Biochemist: Our target is DNA polymerase III subunit chi from Idiomarina: MPSATFFLVQTTDEDEKNNLICDKIADLFRQYRKLLVVCEDQQQAELFDELLWQRPADGFIPHALVGEALPNGAPVTLSWRQSEQQPRTGMALFNLASQVPEIAQRSQHIFDLVPAPEDEKAVARERYKHYRARGCQMRTEPLTAKHN

The starting antibody Fv is: VH: EVQLQESGPSLVKPSQTLSLTCSVTGDSVTRRISSWIRKFPGNKLEYMGYINISGGTVYHPSLKSRISITRDTSKNQYYLQLNSVTTEDTATYYCASLYRGVWGAGTTVTVSS VL: DIVLTQSPATLSVTPGDSVSLSCRASQSVSLGLHWYQQKSHESPRLLIKYANMLMSGIPSRFSGSGSGTDFTLSINSVETEDFGMYFCQQFYTPLITFGGGTKLEIK

Folding the sequences together gives this model.
């Protein structure tokens, strides 16, 4: 049974939000061992590709952009909405984009965000409805640093 | 396509400050960690330090008292200052976007009286 | 500091030979090791990231293996353009360090 978890973003500070996302990527990598992160665009993917070298400070997170490496890629793979590269199946999905990516239909574990701005929350509600209509088990929790 | 190019003097006298510029094209210095590396005679590579996306710096501990890395985002450049140089600072200096594997062509600096 | 020790310092071979270059870390760096090639008067060229991920555009005769403390760069059937210096580099910690290099030269 597929699952979809929404993390509630409780900050409007973009740098704080990005740091919390990096921490969550690390947590999800430790839990699922293979994580596909889908960004809004290539610029956002490249930003997180760079940020993950520094955050988390004590963690080594092997990551690469989609298409950069051997066919199996890095365990954490960064992609974006309109990438021409085909993402691999069998990965947990962390969606940072405004729309549900096509790969989500084949994903067993889906993670998404509820952004802080009200107009962006409306877009997130449409993604929530999409996952629920697919029959995913839905969960919502705050976006926080891992406490283990 | 990202390109990095070093510029600065090829000869510096002992006790002076070595100042180098890295000019970046094809990407913004605010979107990449910007590094300086040097290669000594005998092919030993030393990572000198970096300036990160937010402007924070990290330096090799052996250089910390003498090094400064800064940037000018309007010119899309970043800079190395190495104070109080000695002949042991003679090396080829590279700017690099190291996590991307992109290096400049390098510039050779000789420290000599 | 994490010290990377490369061996041998020099490797003399005939084109067509297959070779292995060693990099040993003073403590575990997990998969956090890159391999570079540097030819005379050129900037370093990234061959392999994360110990075994061949970069786009690098010939398939190059491969990497290992994790933790022991890493190997292999070249199957060396070609004349492969001669030059080879460096390993760890990025497991923010204080990045390089190995001393292996010179691959024609016999």

Where does it sit?

Structural biologist: Over a helix bearing Glu50, Trp53 and Gln54, the following loop with Phe60 and Pro62, and the stretch from His63 to Pro75. Target residues go unprefixed; H: and L: mark the antibody's heavy and light chains, each numbered sequentially. All structures and outcomes here are computed, not measured.

Biochemist: Is it a worse binder after H:p.Arg32Glu, in CDR-H1?

Structural biologist: Yes, far worse in the prediction. The arginine forms a salt bridge with Glu46 and lies against Glu50. The mutant has no reliable pose, but an acid probably repels those carboxylates. The start remains our working design.

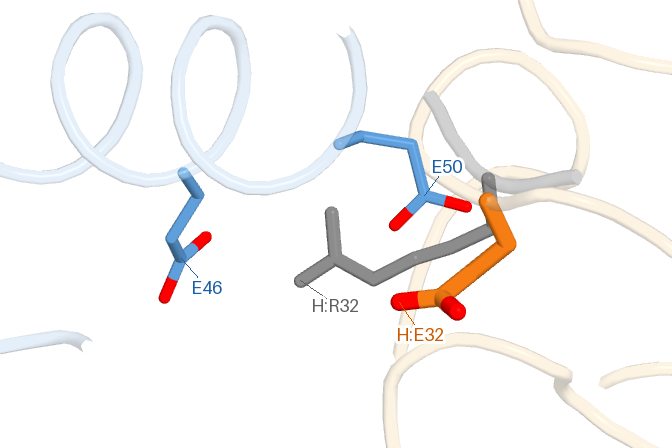
H:p.Arg32Glu overlaid on the earlier pose near Glu46 and Glu50, with the old side chain gray, the new orange and target residues blue. These views use one predicted model apiece and draw its polar contacts as dashes; only those that persist from model to model count as bonds in the text.

Biochemist: Might H:p.Arg31Glu, H:p.Tyr99Phe, L:p.Asn52Asp and L:p.Tyr92Leu together weaken it?

Structural biologist: Yes, predicted binding is much weaker. H:Arg31 hydrogen-bonds to the Gln43 backbone, the tyrosines rest on Trp53 and Phe60, and L:Asn52 grazes Leu70. Added negative charge may suit this acidic surface poorly, but without a trustworthy pose the cause stays open.

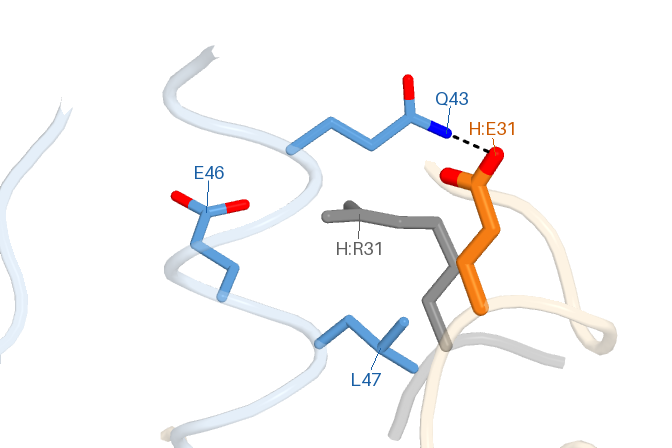
H:p.Arg31Glu with Gln43, Glu46 and Leu47.

Biochemist: Does H:p.Tyr99Lys, in CDR-H3, cost us anything?

Structural biologist: Yes, predicted binding is lost, and the pose becomes uncertain. A flexible, charged lysine may be a poor replacement for the ring against Trp53, despite the acids nearby.

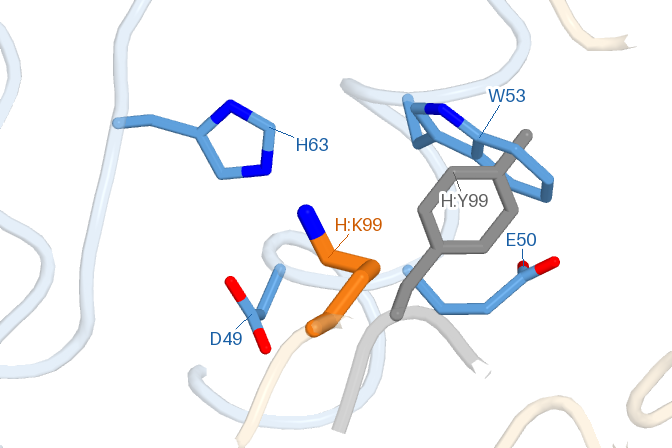
H:p.Tyr99Lys with Asp49, Glu50, Trp53 and His63.

Biochemist: Do H:p.Arg100Pro, L:p.Tyr50Glu and L:p.Met53Tyr make it stickier?

Structural biologist: No, it is modelled as far less sticky, with no dependable pose. Proline cannot reproduce H:Arg100's salt bridges to Asp49 and Glu68. In CDR-L2, glutamate replaces a ring nestled among Trp53, Phe60, Pro62 and His63, and tyrosine crowds into the methionine's place by Ala69. Any could be responsible.

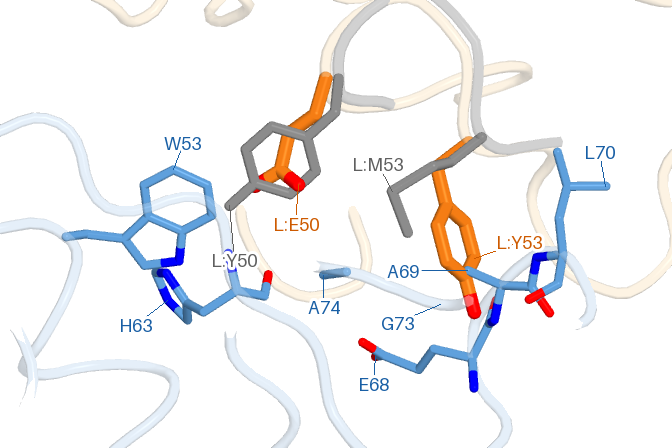
L:p.Tyr50Glu and L:p.Met53Tyr overlaid on the earlier pose near Trp53, His63, Ala69 and Ala74.

Biochemist: Is it worse after L:p.Pro94His, in CDR-L3?

Structural biologist: No, it is predicted to bind better. Proline makes no lasting contact, whereas histidine hydrogen-bonds to the Trp53 backbone and leans on Gln54. Its polar ring seems to recruit an idle position. This becomes the working design.

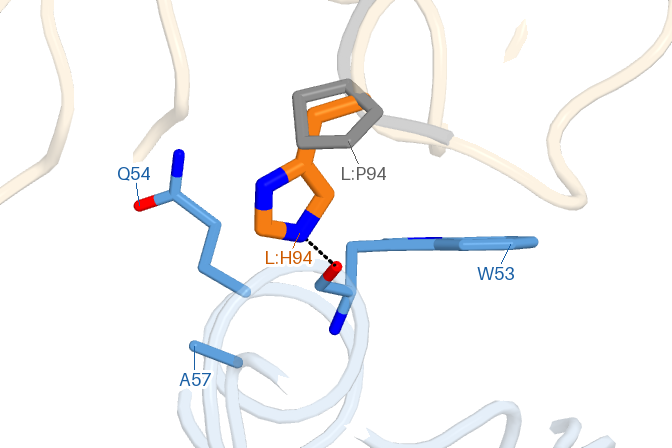
L:p.Pro94His with Trp53, Gln54 and Ala57.

Biochemist: I wonder whether H:p.Ile53Ser with H:p.Tyr99Val weakens it.

Structural biologist: Not weaker, just equivalent in the prediction. Serine in CDR-H2 gives up most of isoleucine's contact with Leu51, while valine meets Asp49 and Glu50 instead of Trp53. A ring at H:99 is apparently dispensable here. We keep the working design.

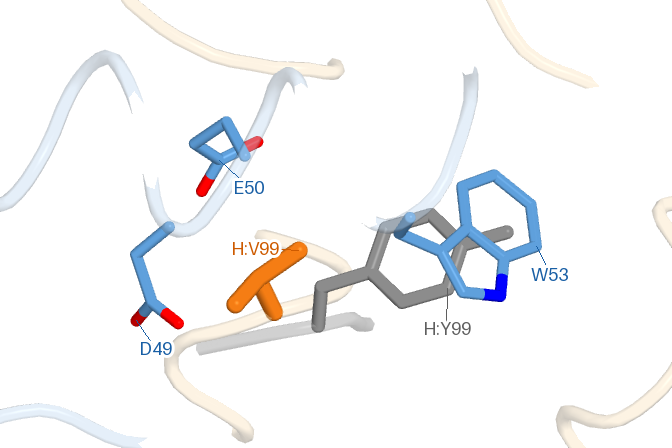
H:p.Tyr99Val with Asp49, Glu50 and Trp53.

Biochemist: Is there a cost to H:p.Asn52Asp with L:p.Phe91Val?

Structural biologist: No, the pair gains predicted binding. In CDR-H2, aspartate keeps asparagine's contact with Gln54 and adds a hydrogen bond, as suits a carboxylate facing an amide. The smaller valine in CDR-L3 still reaches Trp53. Either could be helping, and both carry forward.

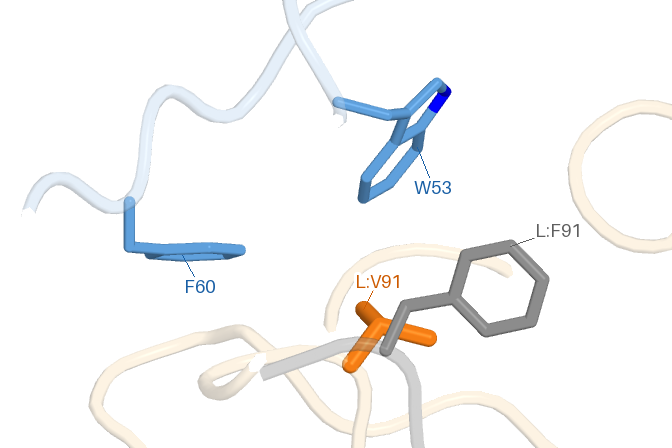
L:p.Phe91Val with Trp53 and Phe60.

Biochemist: Does L:p.Met53Trp make it stickier?

Structural biologist: No, less sticky by the computation. Methionine lies along Ala69, Gly73 and Ala74; tryptophan trades Ala69 for Ala64. A flexible chain may fit these small residues better than a rigid indole.

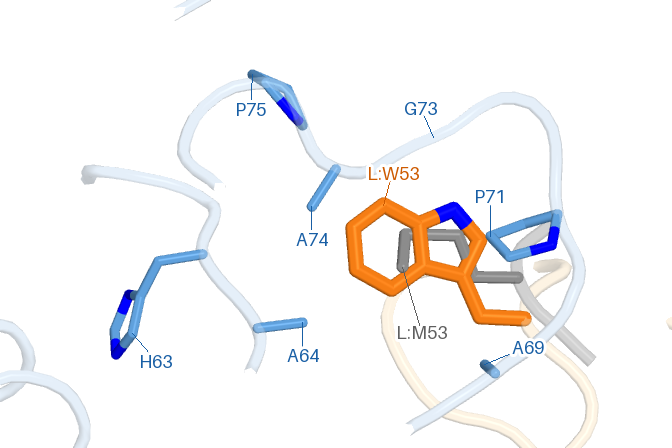
L:p.Met53Trp with Ala64, Ala69, Gly73 and Ala74.

Biochemist: Is it worse after L:p.Tyr50Gln and L:p.Tyr92Gln?

Structural biologist: Yes, it is expected to bind worse. L:Gln50 preserves the hydrogen bond to the His63 backbone but loses packing on Trp53 and His63, and L:Gln92 only brushes Phe60. Polar amides seem to cover this aromatic patch less well than rings.

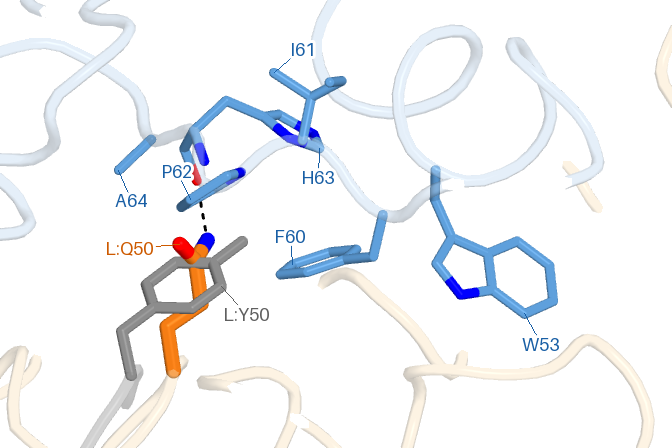
L:p.Tyr50Gln with Trp53, Phe60, Pro62 and His63.

Biochemist: Could H:p.Tyr99His, L:p.Val29Ile and L:p.Ser30Asp weaken it?

Structural biologist: Predicted binding is about equal. Histidine keeps Trp53, reaches Asp49 and Glu50, and hydrogen-bonds to His63, but L:Tyr50 loses its bond to the His63 backbone, perhaps cancelling the benefit. In CDR-L1, position 29 stays out of contact and position 30 stays on Phe60. The working design stands.

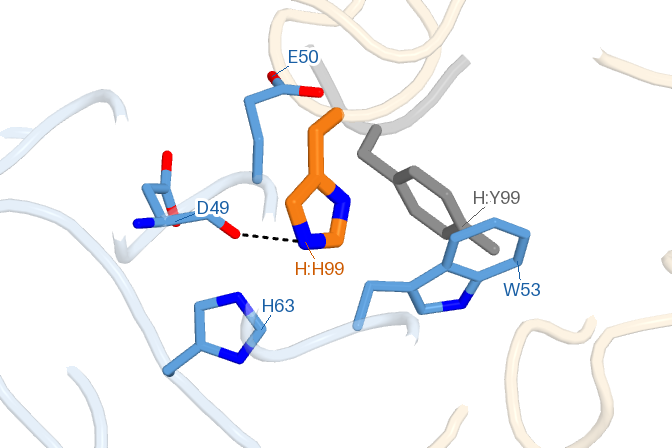
H:p.Tyr99His with Asp49, Glu50, Trp53 and His63.

Biochemist: Do H:p.Arg31Tyr, H:p.Asp52Asn, L:p.Lys49Ser and L:p.Ser56Gly cost us anything?

Structural biologist: Yes, a great deal of predicted binding, and no convincing pose emerges. They remove H:Arg31's salt bridge to Glu46 and framework L:Lys49's to Glu68, and reverse the substitution at Gln54; L:Ser56 is peripheral. Lost charge pairing is a plausible cause.

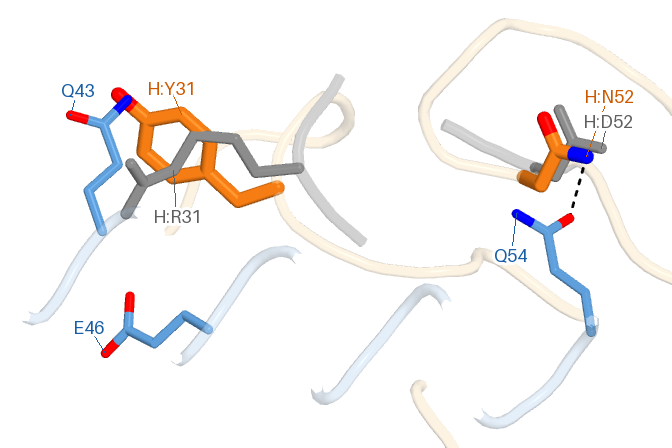
H:p.Arg31Tyr and H:p.Asp52Asn with Gln43, Glu46 and Gln54.

Biochemist: Is it stickier with H:p.Ser34Trp, H:p.Val58Ala, H:p.Tyr99His and L:p.Ser30Asp?

Structural biologist: Yes, stickier in the prediction, so all four join the working design. H:His99 leaves Trp53 to hydrogen-bond with Asp49 and His63, L:Asp30 stays on Phe60, and L:Val91 gains a backbone hydrogen bond to Trp53. The histidine and aspartate brought no gain alongside L:Ile29, so H:Trp34 or H:Ala58 may act indirectly; neither holds a contact with the target.

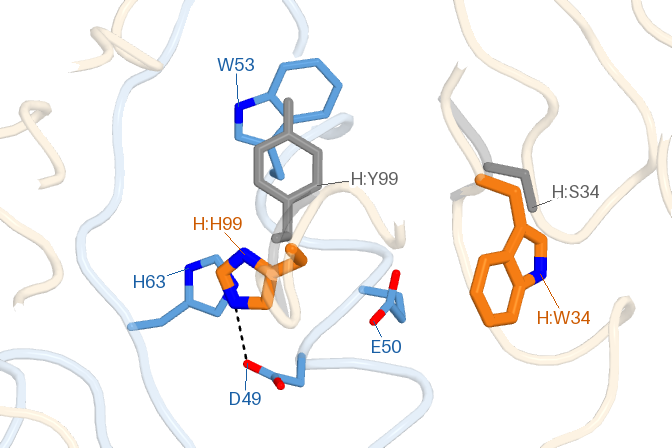
H:p.Tyr99His and H:p.Ser34Trp with Asp49, Glu50, Trp53 and His63.

Biochemist: Is it worse after L:p.Lys49Tyr?

Structural biologist: Yes, predicted binding is far worse. The salt bridge to Glu68 disappears, tyrosine merely skims His63, Ala64 and Ala69, and heavy-chain packing on Trp53 and Gln54 slips. This framework lysine looks like an anchor.

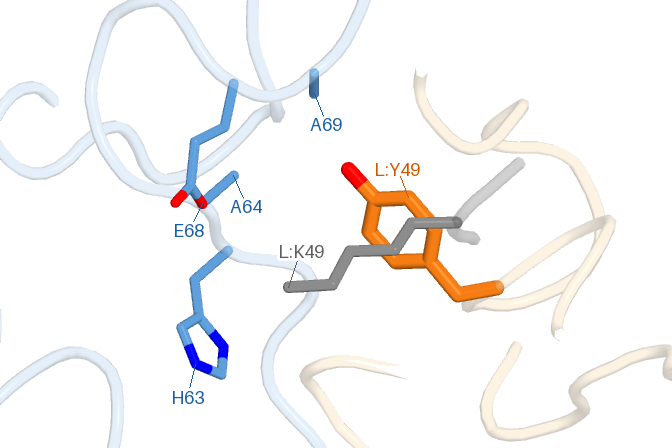
L:p.Lys49Tyr with His63, Ala64, Glu68 and Ala69.

Biochemist: Would H:p.Arg31Pro, H:p.Arg32Lys, H:p.Arg100His and L:p.Asp30Leu weaken it?

Structural biologist: Yes, it is modelled as much weaker. H:Lys32 lacks the arginine's salt bridges to Glu46 and Glu50, and several Trp53 contacts vanish, although H:His100 hydrogen-bonds to Glu50. H:Pro31 stays marginal and L:Leu30 keeps Phe60. Removing so much positive charge near an acidic helix may hurt.

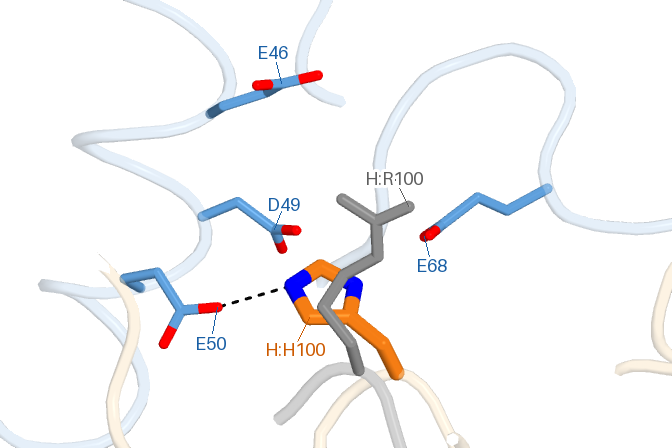
H:p.Arg100His with Glu46, Asp49, Glu50 and Glu68.

Biochemist: Do we pay for H:p.Ile33Thr, H:p.Ile53Val, L:p.Tyr50Ile and L:p.Thr93Val?

Structural biologist: Yes, predicted binding drops. H:Thr33 keeps the backbone hydrogen bond to Glu50 but loses Gln54, H:Val53 moves from Glu50 to Leu51, L:Ile50 swaps Phe60 for Trp53, and L:Val93 makes no lasting contact. H:Asp52 also loses its bond to Gln54. Smaller side chains may fill the interface less well.

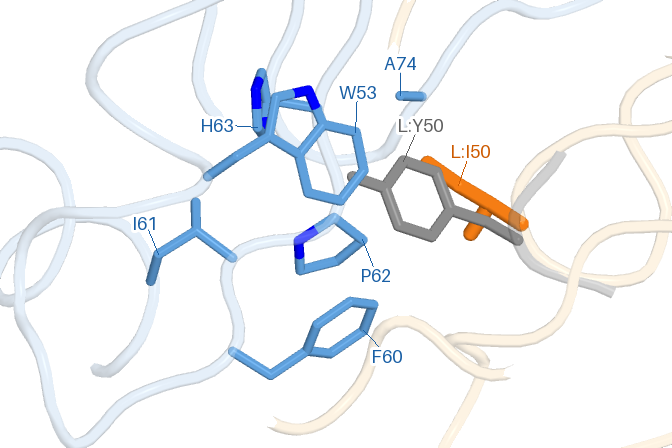
L:p.Tyr50Ile with Trp53, Phe60, Pro62 and His63.

Biochemist: Do H:p.Arg32His, H:p.Tyr50Arg and L:p.Tyr50Phe make it stickier?

Structural biologist: Yes, it is computed to be stickier, and all three carry forward. H:His32 exchanges the salt bridges for a hydrogen bond to Glu50. H:Arg50, in CDR-H2, bonds to the Trp53 backbone rather than Gln54. L:Phe50 leaves Phe60 and settles among Trp53, Ile61, Pro62 and His63, a largely nonpolar setting that suits it. The pose shifts, pairing L:Asp30 with Arg33, so no single substitution earns the credit.

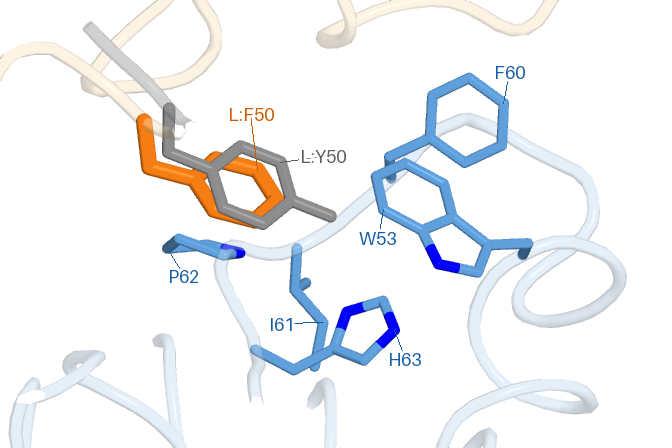
L:p.Tyr50Phe with Trp53, Phe60, Ile61, Pro62 and His63.

Biochemist: Is it worse after H:p.Arg50Glu, H:p.Asp52Thr, H:p.His99Lys and L:p.Tyr92Met?

Structural biologist: Yes, far worse in the prediction. H:Glu50 bonds to Gln54 instead of the Trp53 backbone, H:Thr52 hardly reaches Gln54, and L:Met92 loses the main-chain hydrogen bond with Phe60. L:Phe50 also slips off Trp53 and Ile61. H:Lys99 gains a salt bridge to Asp49, apparently too little to compensate.

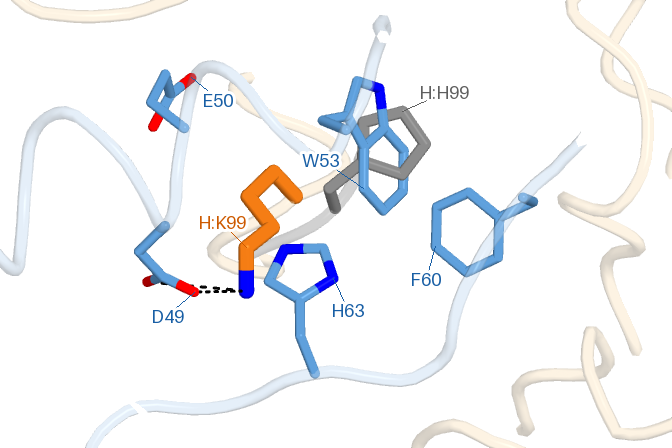
H:p.His99Lys with Asp49, Glu50, Trp53, Phe60 and His63.

Biochemist: Which design is best overall?

Structural biologist: The working design that acquired H:His32, H:Arg50 and L:Phe50. It also carries H:Trp34, H:Asp52, H:Ala58, H:His99, L:Asp30, L:Val91 and L:His94, and is predicted to bind far better than the start, with a confidently modelled interface.

Its sequence is: VH: EVQLQESGPSLVKPSQTLSLTCSVTGDSVTRHIWSWIRKFPGNKLEYMGRIDISGGTAYHPSLKSRISITRDTSKNQYYLQLNSVTTEDTATYYCASLHRGVWGAGTTVTVSS VL: DIVLTQSPATLSVTPGDSVSLSCRASQSVDLGLHWYQQKSHESPRLLIKFANMLMSGIPSRFSGSGSGTDFTLSINSVETEDFGMYFCQQVYTHLITFGGGTKLEIK

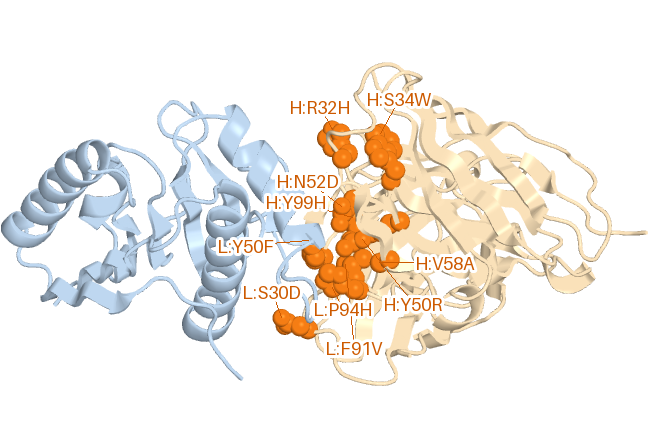
The whole final complex, with the target pale blue, the binder pale orange and side chains that differ from the start as orange spheres.

Biochemist: So what does this target want?

Structural biologist: The predictions favor enclosing Trp53, Phe60 and Pro62 with an aromatic ring at L:50 and nonpolar side chains at H:33 and L:91, while keeping tyrosine at L:92. They favor histidine at L:94 for hydrogen bonds to the target's backbone, lysine at L:49, near Glu68, and flexible methionine at L:53. Along the helix, a hydrogen-bond donor at H:32 suits Glu50, and H:Arg50, H:Asp52 and H:His99 fit, though these are supported only in combination.

They disfavor an acid at H:32, lysine at H:99, tyrosine at L:49 and tryptophan at L:53. Less certainly, they also argue against nonaromatic residues at L:50 and removing several positive charges at once.